Side-chain substitutions in a nanobody designed against a DUF3501 family protein

The target was a DUF3501 family protein from the FCB group of bacteria, possibly a single domain of the full protein, and the binder was a nanobody (VHH). All structures and binding outcomes described here were computed predictions, not experimental measurements. Residues are numbered sequentially along each chain, not by an antibody scheme.

Target sequence: MKKIELAEVKNIYEYEKIREDFRRYIIELKKRRRVEVGDRVSVVFENRDTVLFQIQEMMRAERMVDDNEIKFEVDTYNELIPDKNEISATLFIEVDDPQLLRPVLDSFIGLDRGNYVYLQIADKHKIYAEFEEGHSKEDRISAVHFIKFKFKPEQINDLKNFDNEIRLVIDHPNYKASTLINDETRKELIKDLESD

Starting nanobody sequence: QVQLQESGGGLVQPGGSLRLSCAASGLSIYYYYMSWYRQAPGKERELVATTLSLRDSIQYADSVKGRFTISRDNAKNTVSLQMNSLKPEDTAVYYCNLLDAMGRDGGDYWGQGTQVTVSS

Co-folded model of the target and the binder:
Amino acid sequence: MKKIELAEVKNIYEYEKIREDFRRYIIELKKRRRVEVGDRVSVVFENRDTVLFQIQEMMRAERMVDDNEIKFEVDTYNELIPDKNEISATLFIEVDDPQLLRPVLDSFIGLDRGNYVYLQIADKHKIYAEFEEGHSKEDRISAVHFIKFKFKPEQINDLKNFDNEIRLVIDHPNYKASTLINDETRKELIKDLESD
Amino acid sequence: QVQLQESGGGLVQPGGSLRLSCAASGLSIYYYYMSWYRQAPGKERELVATTLSLRDSIQYADSVKGRFTISRDNAKNTVSLQMNSLKPEDTAVYYCNLLDAMGRDGGDYWGQGTQVTVSS
Repeated sequence: MKKIELAEVKNIYEYEKIREDFRRYIIELKKRRRVEVGDRVSVVFENRDTVLFQIQEMMRAERMVDDNEIKFEVDTYNELIPDKNEISATLFIEVDDPQLLRPVLDSFIGLDRGNYVYLQIADKHKIYAEFEEGHSKEDRISAVHFIKFKFKPEQINDLKNFDNEIRLVIDHPNYKASTLINDETRKELIKDLESD
Repeated sequence: QVQLQESGGGLVQPGGSLRLSCAASGLSIYYYYMSWYRQAPGKERELVATTLSLRDSIQYADSVKGRFTISRDNAKNTVSLQMNSLKPEDTAVYYCNLLDAMGRDGGDYWGQGTQVTVSS
């Protein structure tokens, strides 16, 4: 999938003119790209549009107008755009009660360092999430993680076969949950994998 | 039910100080840009200050730099704006805003506003 170029990013003043329409589009798109895995984890599968939205919203919120700062952030967020044969996602550890934020996050320690998160295709494939480094420390974990699933050609073929059940699984010592990837979401993932 | 409640507004003389507070319920502020906006009569709503724990970021409008300090308390679920050296130009309704920072829930939440009046 092609990276975002600085020239296609609207400045914050031009973005304001189209923001409500773009935000509405992204909300609808994410209905097909968000999954919940148990009560405390949600995962959003990223594509070019969702990444562009994050860049534009961050620029707007932080009143970013300097081209060098913008280029740095564009380059950083481009790492979330899935490359060939991969799916990219953002994993959120969800905590509604502010008093529980630290204890819940502490229970997820190590999530980013083991093979605890994977896509399961039927009984044929486990595709483990690769976590972006630098978001967590040994004794604490971030609530937000950028992850990638890298596919082999045979795994892509089996993902495209709708007779195969697809699950997103978390099997951490303190958190065990899974969710079925429905057909609408699976079609979005196939689009990402077929993108050059 | 997400609710934002601002407090701390009032009437103050030029050069005085106020501290605004925004209490949030129904969510954790940790996941959001926490901002103060203001709107003077007949003017557009403008950003005053914003902060985000996830990026350790703080931004101020040029007109308030050095005079205003935004702060947050994740445990109390509050965001505050310390306003010093107040000027008549700071007279406005001040709004608390929480905006989804990471594409999580799409949330964009606003309080009802608190009036700040700077008058001799």

The starting design sat across target helices, strands and loops, using all three of its CDR loops. In CDR1, Tyr30 lay against target Leu101 and Ala143, Tyr31 hydrogen-bonded to the backbone of target Ile93 and Val95, and Tyr33 joined Arg55, Ser57 and Gln59 of CDR2 around target Glu62. In CDR3, Met102 rested on target Phe92, Val144 and Phe146, while Arg104 and Asp108 formed salt bridges with target Glu94 and Arg19, respectively. The CDR3 backbone hydrogen-bonded to target Arg23, Lys30, Arg34 and Gln54, and framework residues added contacts with target Arg63, Pro98 and Gln99.

Trial 1. Tyr30Trp, in CDR1, ranked worse than the starting design and was dropped. The tyrosine had lain against target Leu101 and Ala143. With tryptophan, the nanobody was modelled in a different orientation, its new ring meeting target Glu57, Met58 and Ala61 and hydrogen-bonding to target Tyr77. The larger ring may have suited the original site poorly, though the rearrangement made a local cause hard to identify.

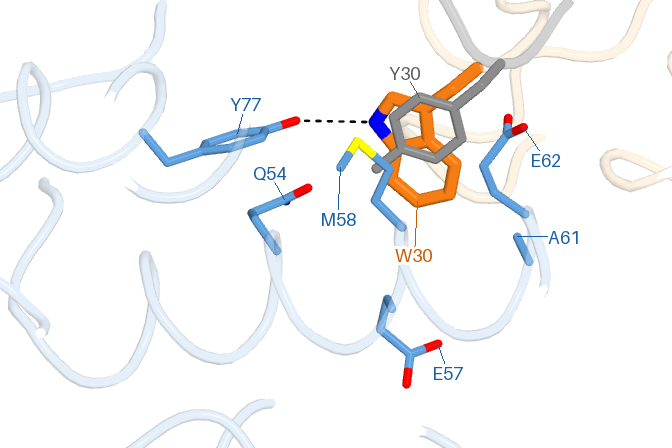
Tyr30Trp with the old binder laid onto the new pose, showing the old side chain in gray, the new one in orange, and target residues including Glu57, Met58, Ala61 and Tyr77 in blue. Throughout, dashed lines are the polar contacts of just the one model drawn; the discussion ignores those that don't recur across predictions.

Trial 2. Leu52Asn/Met102Leu was favored by the calculation and became the best design so far. Position 52, in CDR2, had no persistent target contact with either residue. In CDR3, Leu102 kept methionine's contacts with target Phe92 and Val144 but did not reach Phe146. Binder Arg55 gained packing against target Glu62, and binder Leu54 lost it against target Val144. Leucine's lower flexibility may have suited this hydrophobic patch, but the contacts did not clearly explain the gain, and neither substitution was tested alone.

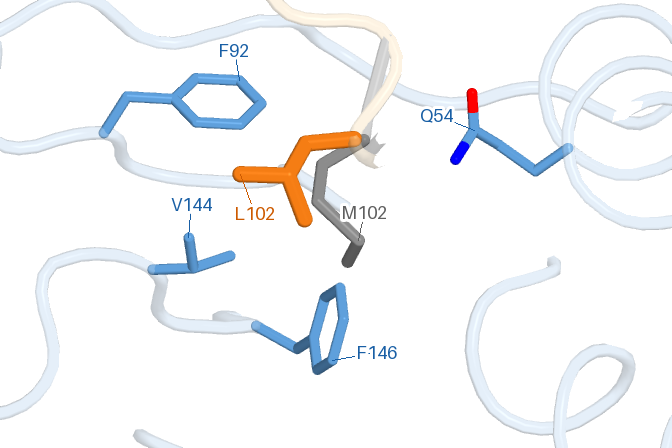
Met102Leu beside target Gln54, Phe92, Val144 and Phe146.

Trial 3. Tyr30Trp, now made in the design carrying Asn52 and Leu102, ranked worse and was set aside. This time the tryptophan stayed against target Leu101 and Ala143. Its neighbor Tyr31, however, lost its hydrogen bond to the backbone of target Val95 while gaining contact with Val144, and the CDR3 backbone lost its bonds to target Gln54. The extra bulk probably displaced nearby parts of the interface without finding new surface of its own.

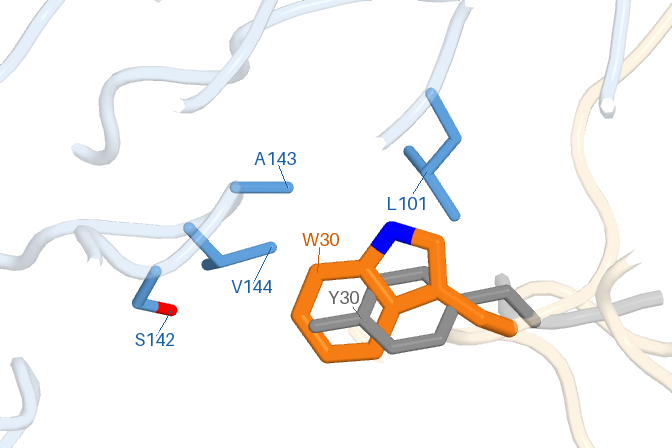
Tyr30Trp beside target Leu101, Ser142, Ala143 and Val144.

Trial 4. The calculation disfavored Tyr33Arg/Arg55Lys, and the pair was not kept. In CDR1, Arg33 replaced tyrosine's hydrogen bond to target Glu62 with a salt bridge but gave up contact with Ala61. In CDR2, Arg55 had lain against target Met58 and bridged to Glu62 and Glu73, whereas Lys55 only grazed target Glu73 and Tyr77. Binder Ser57 also lost its bond to target Glu62, and a few new contacts appeared elsewhere. Lysine preserves the charge but lacks the broad guanidinium group that can span neighboring carboxylates, a plausible contributor to the result.

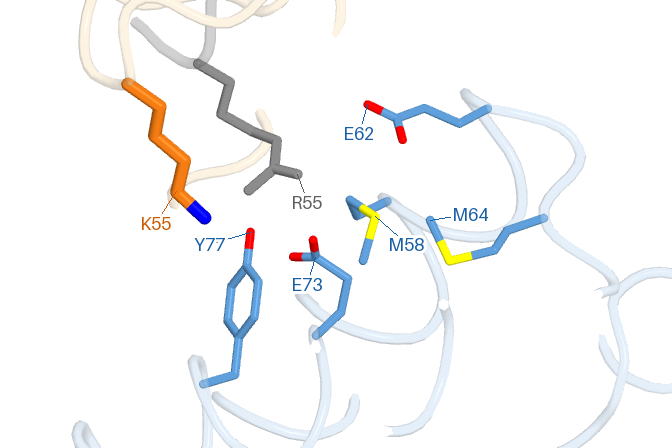
Arg55Lys beside target Met58, Glu62, Glu73 and Tyr77.

Trial 5. Asn52Phe/Leu102Trp ranked below the best design so far and was discarded. Phe52, like the asparagine, found no lasting contact. Trp102 covered more of the target than leucine had, adding Gln54 and Phe146 to Phe92 and Val144. Meanwhile, binder Ala101 and Gly103 lost their backbone bonds to target Gln54 and instead met target Glu57 and Arg34, respectively. The large ring seemed to shift CDR3, but the cost could also have come from position 52.

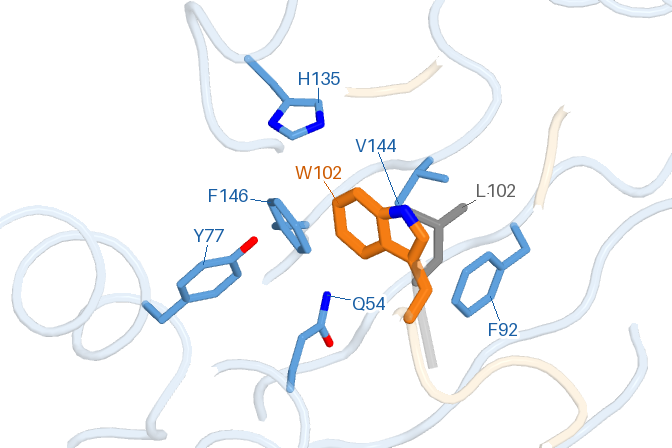
Leu102Trp beside target Gln54, Phe92, Val144 and Phe146.

Trial 6. Tyr31Arg/Arg55Thr ranked far worse and was not carried forward. The variant could not be placed reliably on the target, so its contacts were unknown. It had given up the CDR1 tyrosine that bonded to the backbone of target Ile93 and Val95, as well as the CDR2 arginine that paired with target Glu62 and Glu73. Arginine differs from tyrosine in shape and charge, and threonine is short and neutral, so either change could have removed an anchor.

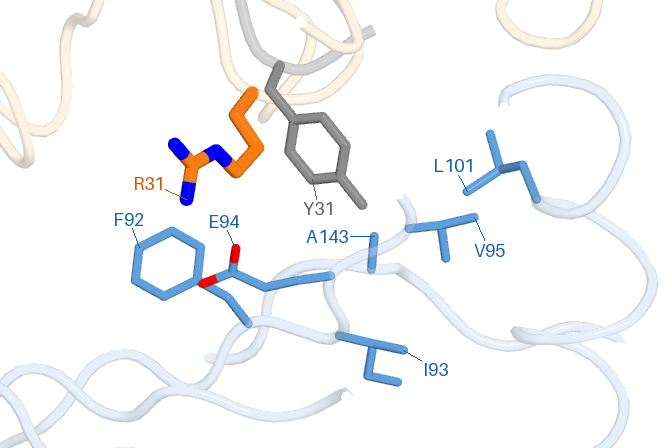
Tyr31Arg with target residues including Ile93, Val95, Leu101 and Ala143.

Trial 7. Thr50Ile/Leu102Ile was disfavored, leaving the design from trial 2 in place. Thr50, in CDR2, had only brushed target Ala61 and Glu62, and isoleucine made firmer contact with Ala61. Ile102 met target Phe92 and Val144 just as leucine had. Farther along CDR3, Asp108 lost its salt bridge to target Arg19. These modest changes offered no clear explanation for the ranking.

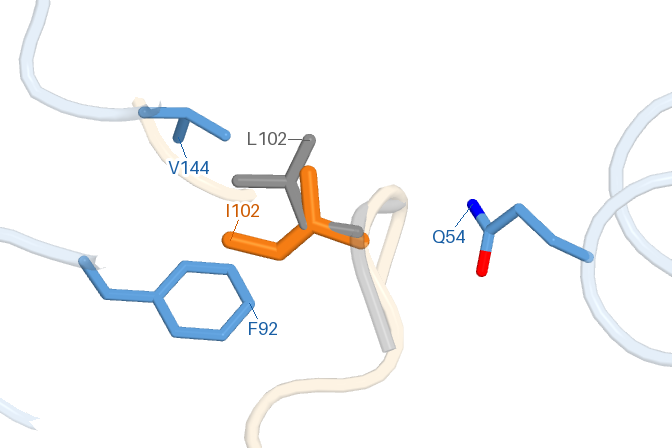
Leu102Ile beside target Gln54, Phe92 and Val144.

Trial 8. Leu27Lys/Leu102Ile ranked better, and both substitutions were carried forward. At the edge of CDR1, Leu27 had been in marginal contact with target Asp96 and Pro98, and Lys27 remained marginal, near Asp96. Ile102 kept target Phe92 but lost Val144, while binder Arg104 gained a salt bridge to target Asp96. A positive charge near this acidic loop may have helped. Since Leu102Ile also appeared in the disfavored pair of trial 7, the accompanying substitution seemed to matter, though isoleucine's own effect remained unknown.

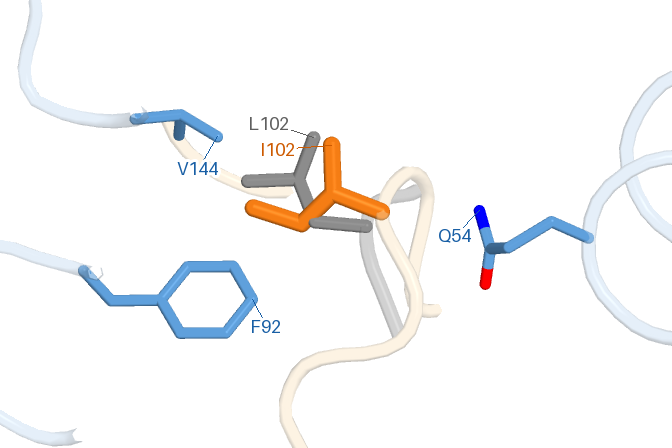
Leu102Ile, made together with Leu27Lys, beside target Gln54, Phe92 and Val144.

Trial 9. Ser57Thr/Ile102Trp ranked about level with the best design so far and was not adopted. In CDR2, Thr57 preserved serine's hydrogen bond to target Glu62. Trp102 extended from target Phe92 to Gln54, Val144 and Phe146, and its backbone bonded to target Lys30. Binder Tyr30 and Tyr31 also gained contacts, but Gly103 lost its bond to target Gln54, and Arg104 lost both its packing against target Glu94 and its bridge to Asp96. Gains and losses may have cancelled. As in trial 5, wider coverage at position 102 came without a better ranking.

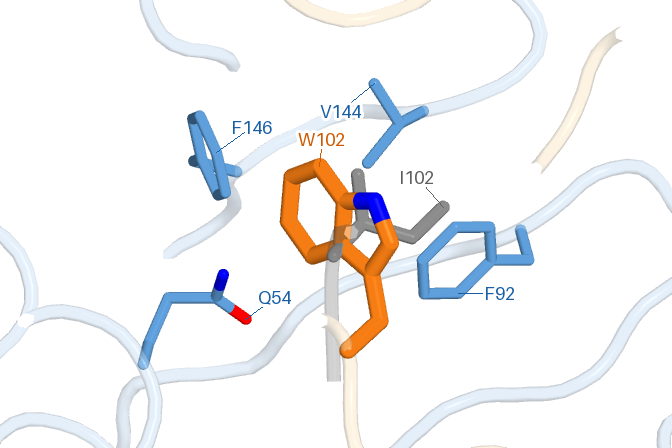
Ile102Trp beside target Gln54, Phe92, Val144 and Phe146.

Trial 10. Tyr31Phe/Arg104Lys was strongly disfavored and was dropped. Phe31 lay against target Leu101 and Ala143 but, having no hydroxyl, could not bond to the backbone of target Ile93 and Val95. In CDR3, Lys104 kept the salt bridge to target Glu94 and touched Phe92, yet lost the bridge to Asp96 and the backbone bond to Arg34. Although both substitutions looked conservative, each removed polar contacts, and either or both could have accounted for the large drop.

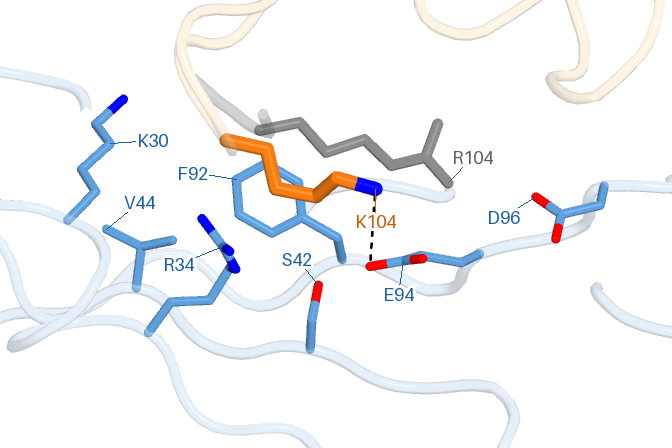
Arg104Lys with target residues including Arg34, Phe92, Glu94 and Asp96.

Trial 11. Tyr31Met/Tyr33Met fell far below the best design so far and was not retained. Both CDR1 methionines found nonpolar partners on the target: Phe92, Ala143 and Val144 for Met31, and Met58 and Ala61 for Met33. Neither reproduced the tyrosines' hydrogen bonds to target Ile93, Val95 and Glu62. Binder Tyr30 picked up a bond to the backbone of target Ile93, while CDR3 lost links to target Gln54 and Asp96. Hydrophobic contact apparently could not replace rigid rings carrying well-placed hydroxyls.

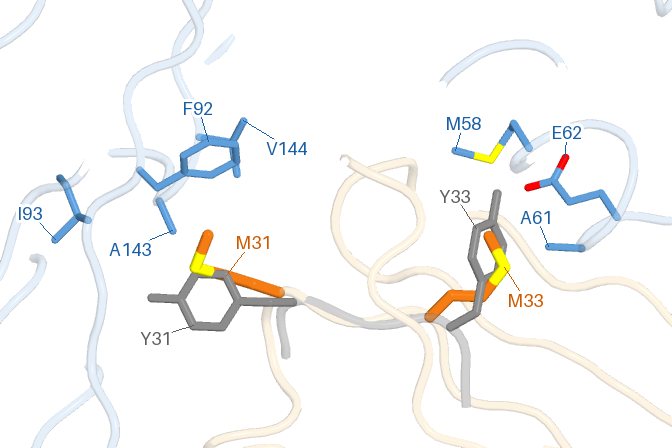
Tyr31Met/Tyr33Met with target residues including Met58, Ala61, Glu62, Phe92, Ile93 and Ala143.

Trial 12. Gly106Phe, in CDR3, ranked better and became the best design so far. Glycine had offered only a backbone hydrogen bond to target Arg23. Phenylalanine kept that bond and set its ring against target Ile26, Ile27, Lys30 and Phe53, a helical surface made largely nonpolar by the isoleucines, the aromatic ring and the lysine's hydrocarbon stem. Binder Tyr30, Ala101 and Ile102 gained contacts with target Ala143, Glu57 and Lys30, respectively. Binder Gly103 lost its bond to target Gln54, so that bond was evidently dispensable here. The gain belonged to this single substitution and most likely came from covering the unused patch.

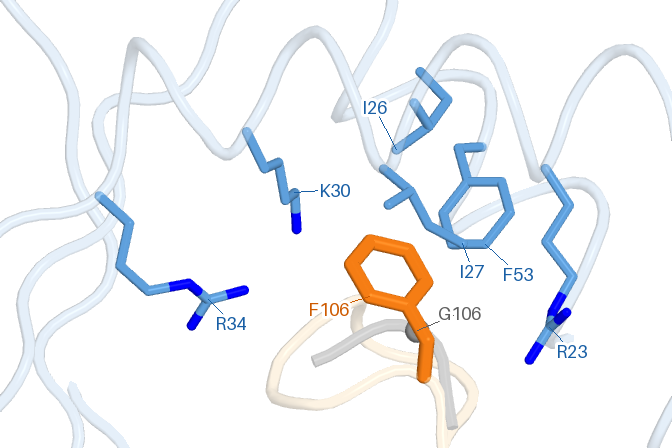
Gly106Phe beside target Arg23, Ile26, Ile27, Lys30 and Phe53.

Trial 13. Ser28Arg/Gly103Tyr was heavily disfavored and was discarded. The calculation gave no dependable binding arrangement. Beforehand, Ser28 in CDR1 had formed a backbone-to-backbone hydrogen bond with target Asp96, and the backbone of Gly103 in CDR3 had bonded to target Lys30 and Arg34. Such a close approach may have left no room for a tyrosine at 103, although Arg28 could not be excluded as a cause.

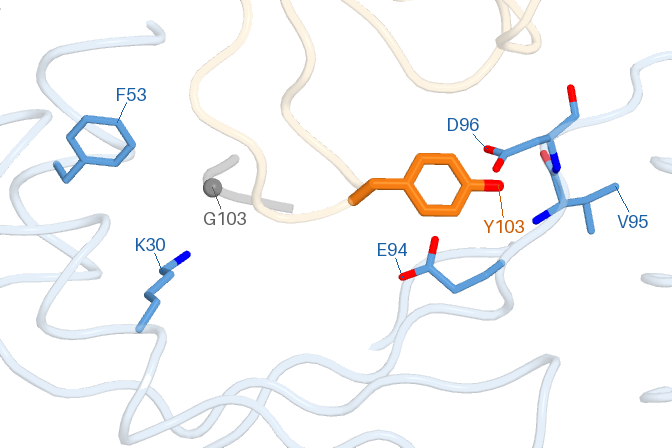
Gly103Tyr, with the variant laid onto the earlier design's pose, near target Lys30, Phe53, Glu94, Val95 and Asp96.

Trial 14. Ser57Pro/Asp108Leu ranked far worse and was set aside. Here too, the modelled placement was too uncertain for contacts to be read. Ser57 had hydrogen-bonded to target Glu62, whereas Asp108 in CDR3 was by now only faintly in contact with target Arg19. Proline removes the hydroxyl and constrains the backbone, so it may have distorted CDR2, while leucine removed a negative charge near the target's arginine. The two effects could not be separated.

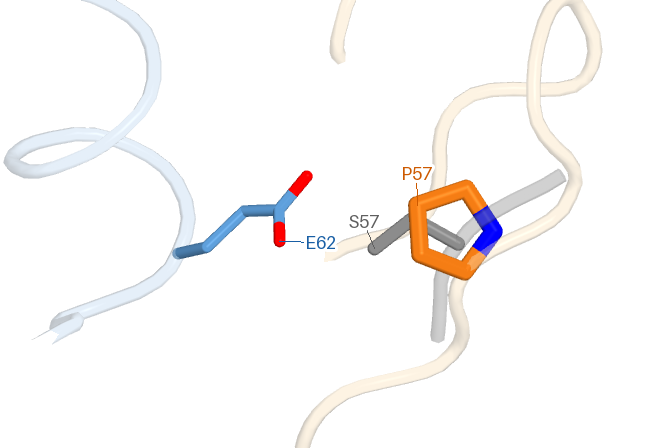
Ser57Pro, with the variant laid onto the earlier design's pose, near target Glu62.

Trial 15. Ser57Thr/Phe106Gly ranked much worse, and the design from trial 12 was retained. Thr57 touched target Glu62 without serine's hydrogen bond. Gly106 kept the backbone bond to target Arg23 but uncovered target Ile26, Ile27, Lys30 and Phe53. The nanobody also lost hydrogen bonds to target Ala143, Lys30 and Arg34, while gaining one to Gln54. Given trial 12, removal of the ring probably explained much of the drop, though Thr57 may have added to it.

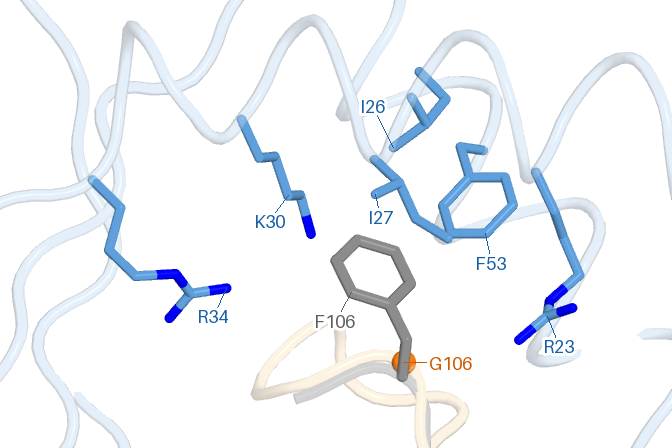
Phe106Gly beside target Arg23, Ile26, Ile27, Lys30 and Phe53.

The best design overall was that of trial 12, carrying Leu27Lys/Leu52Asn/Met102Ile/Gly106Phe relative to the start. It ranked far better than the starting design, and its interface was predicted with confidence.

Final nanobody sequence: QVQLQESGGGLVQPGGSLRLSCAASGKSIYYYYMSWYRQAPGKERELVATTNSLRDSIQYADSVKGRFTISRDNAKNTVSLQMNSLKPEDTAVYYCNLLDAIGRDFGDYWGQGTQVTVSS

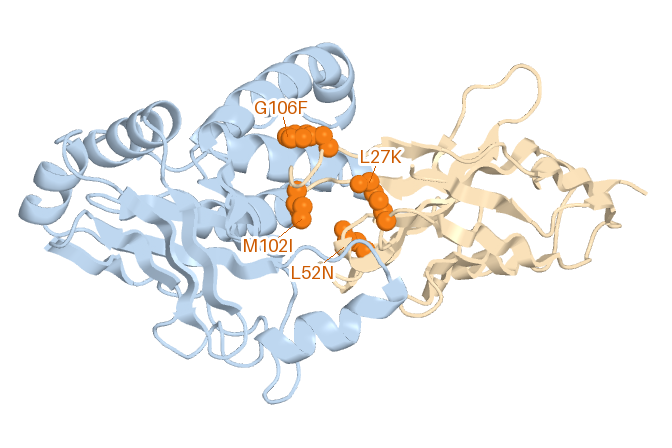
The whole final complex, with the target in pale blue, the binder in pale orange and the side chains that differ from the start as orange spheres.

For this target, the predictions favored a binder that combined nonpolar coverage with precisely placed polar groups. The clearest preferences, each tested alone, were phenylalanine over glycine at binder position 106, against target Ile26, Ile27, Lys30 and Phe53, and tyrosine over tryptophan at 30, beside target Leu101 and Ala143.

The remaining preferences were inferred from paired substitutions. Binder position 102 seemed to need no more than a medium-sized hydrophobic side chain on target Phe92, with tryptophan showing no advantage. The predictions favored a tyrosine at binder position 31 to bond with the backbone of target Ile93 and Val95, since every variant that replaced it ranked far worse. They also favored keeping binder Tyr33, Arg55 and a small hydroxyl side chain at 57 around target Glu62, with Arg55 also reaching target Glu73, and binder Arg104 against target Glu94. Glycine at 103 appeared to let CDR3 lie close to target Lys30 and Arg34, while binder Lys27 and Asn52 accompanied gains without making firm contacts. The changes to avoid, on this computed evidence, were removing the hydroxyls of Tyr31 and Tyr33, exchanging the salt-bridging arginines for lysine, adding bulk at 30 or 103, and placing proline at 57.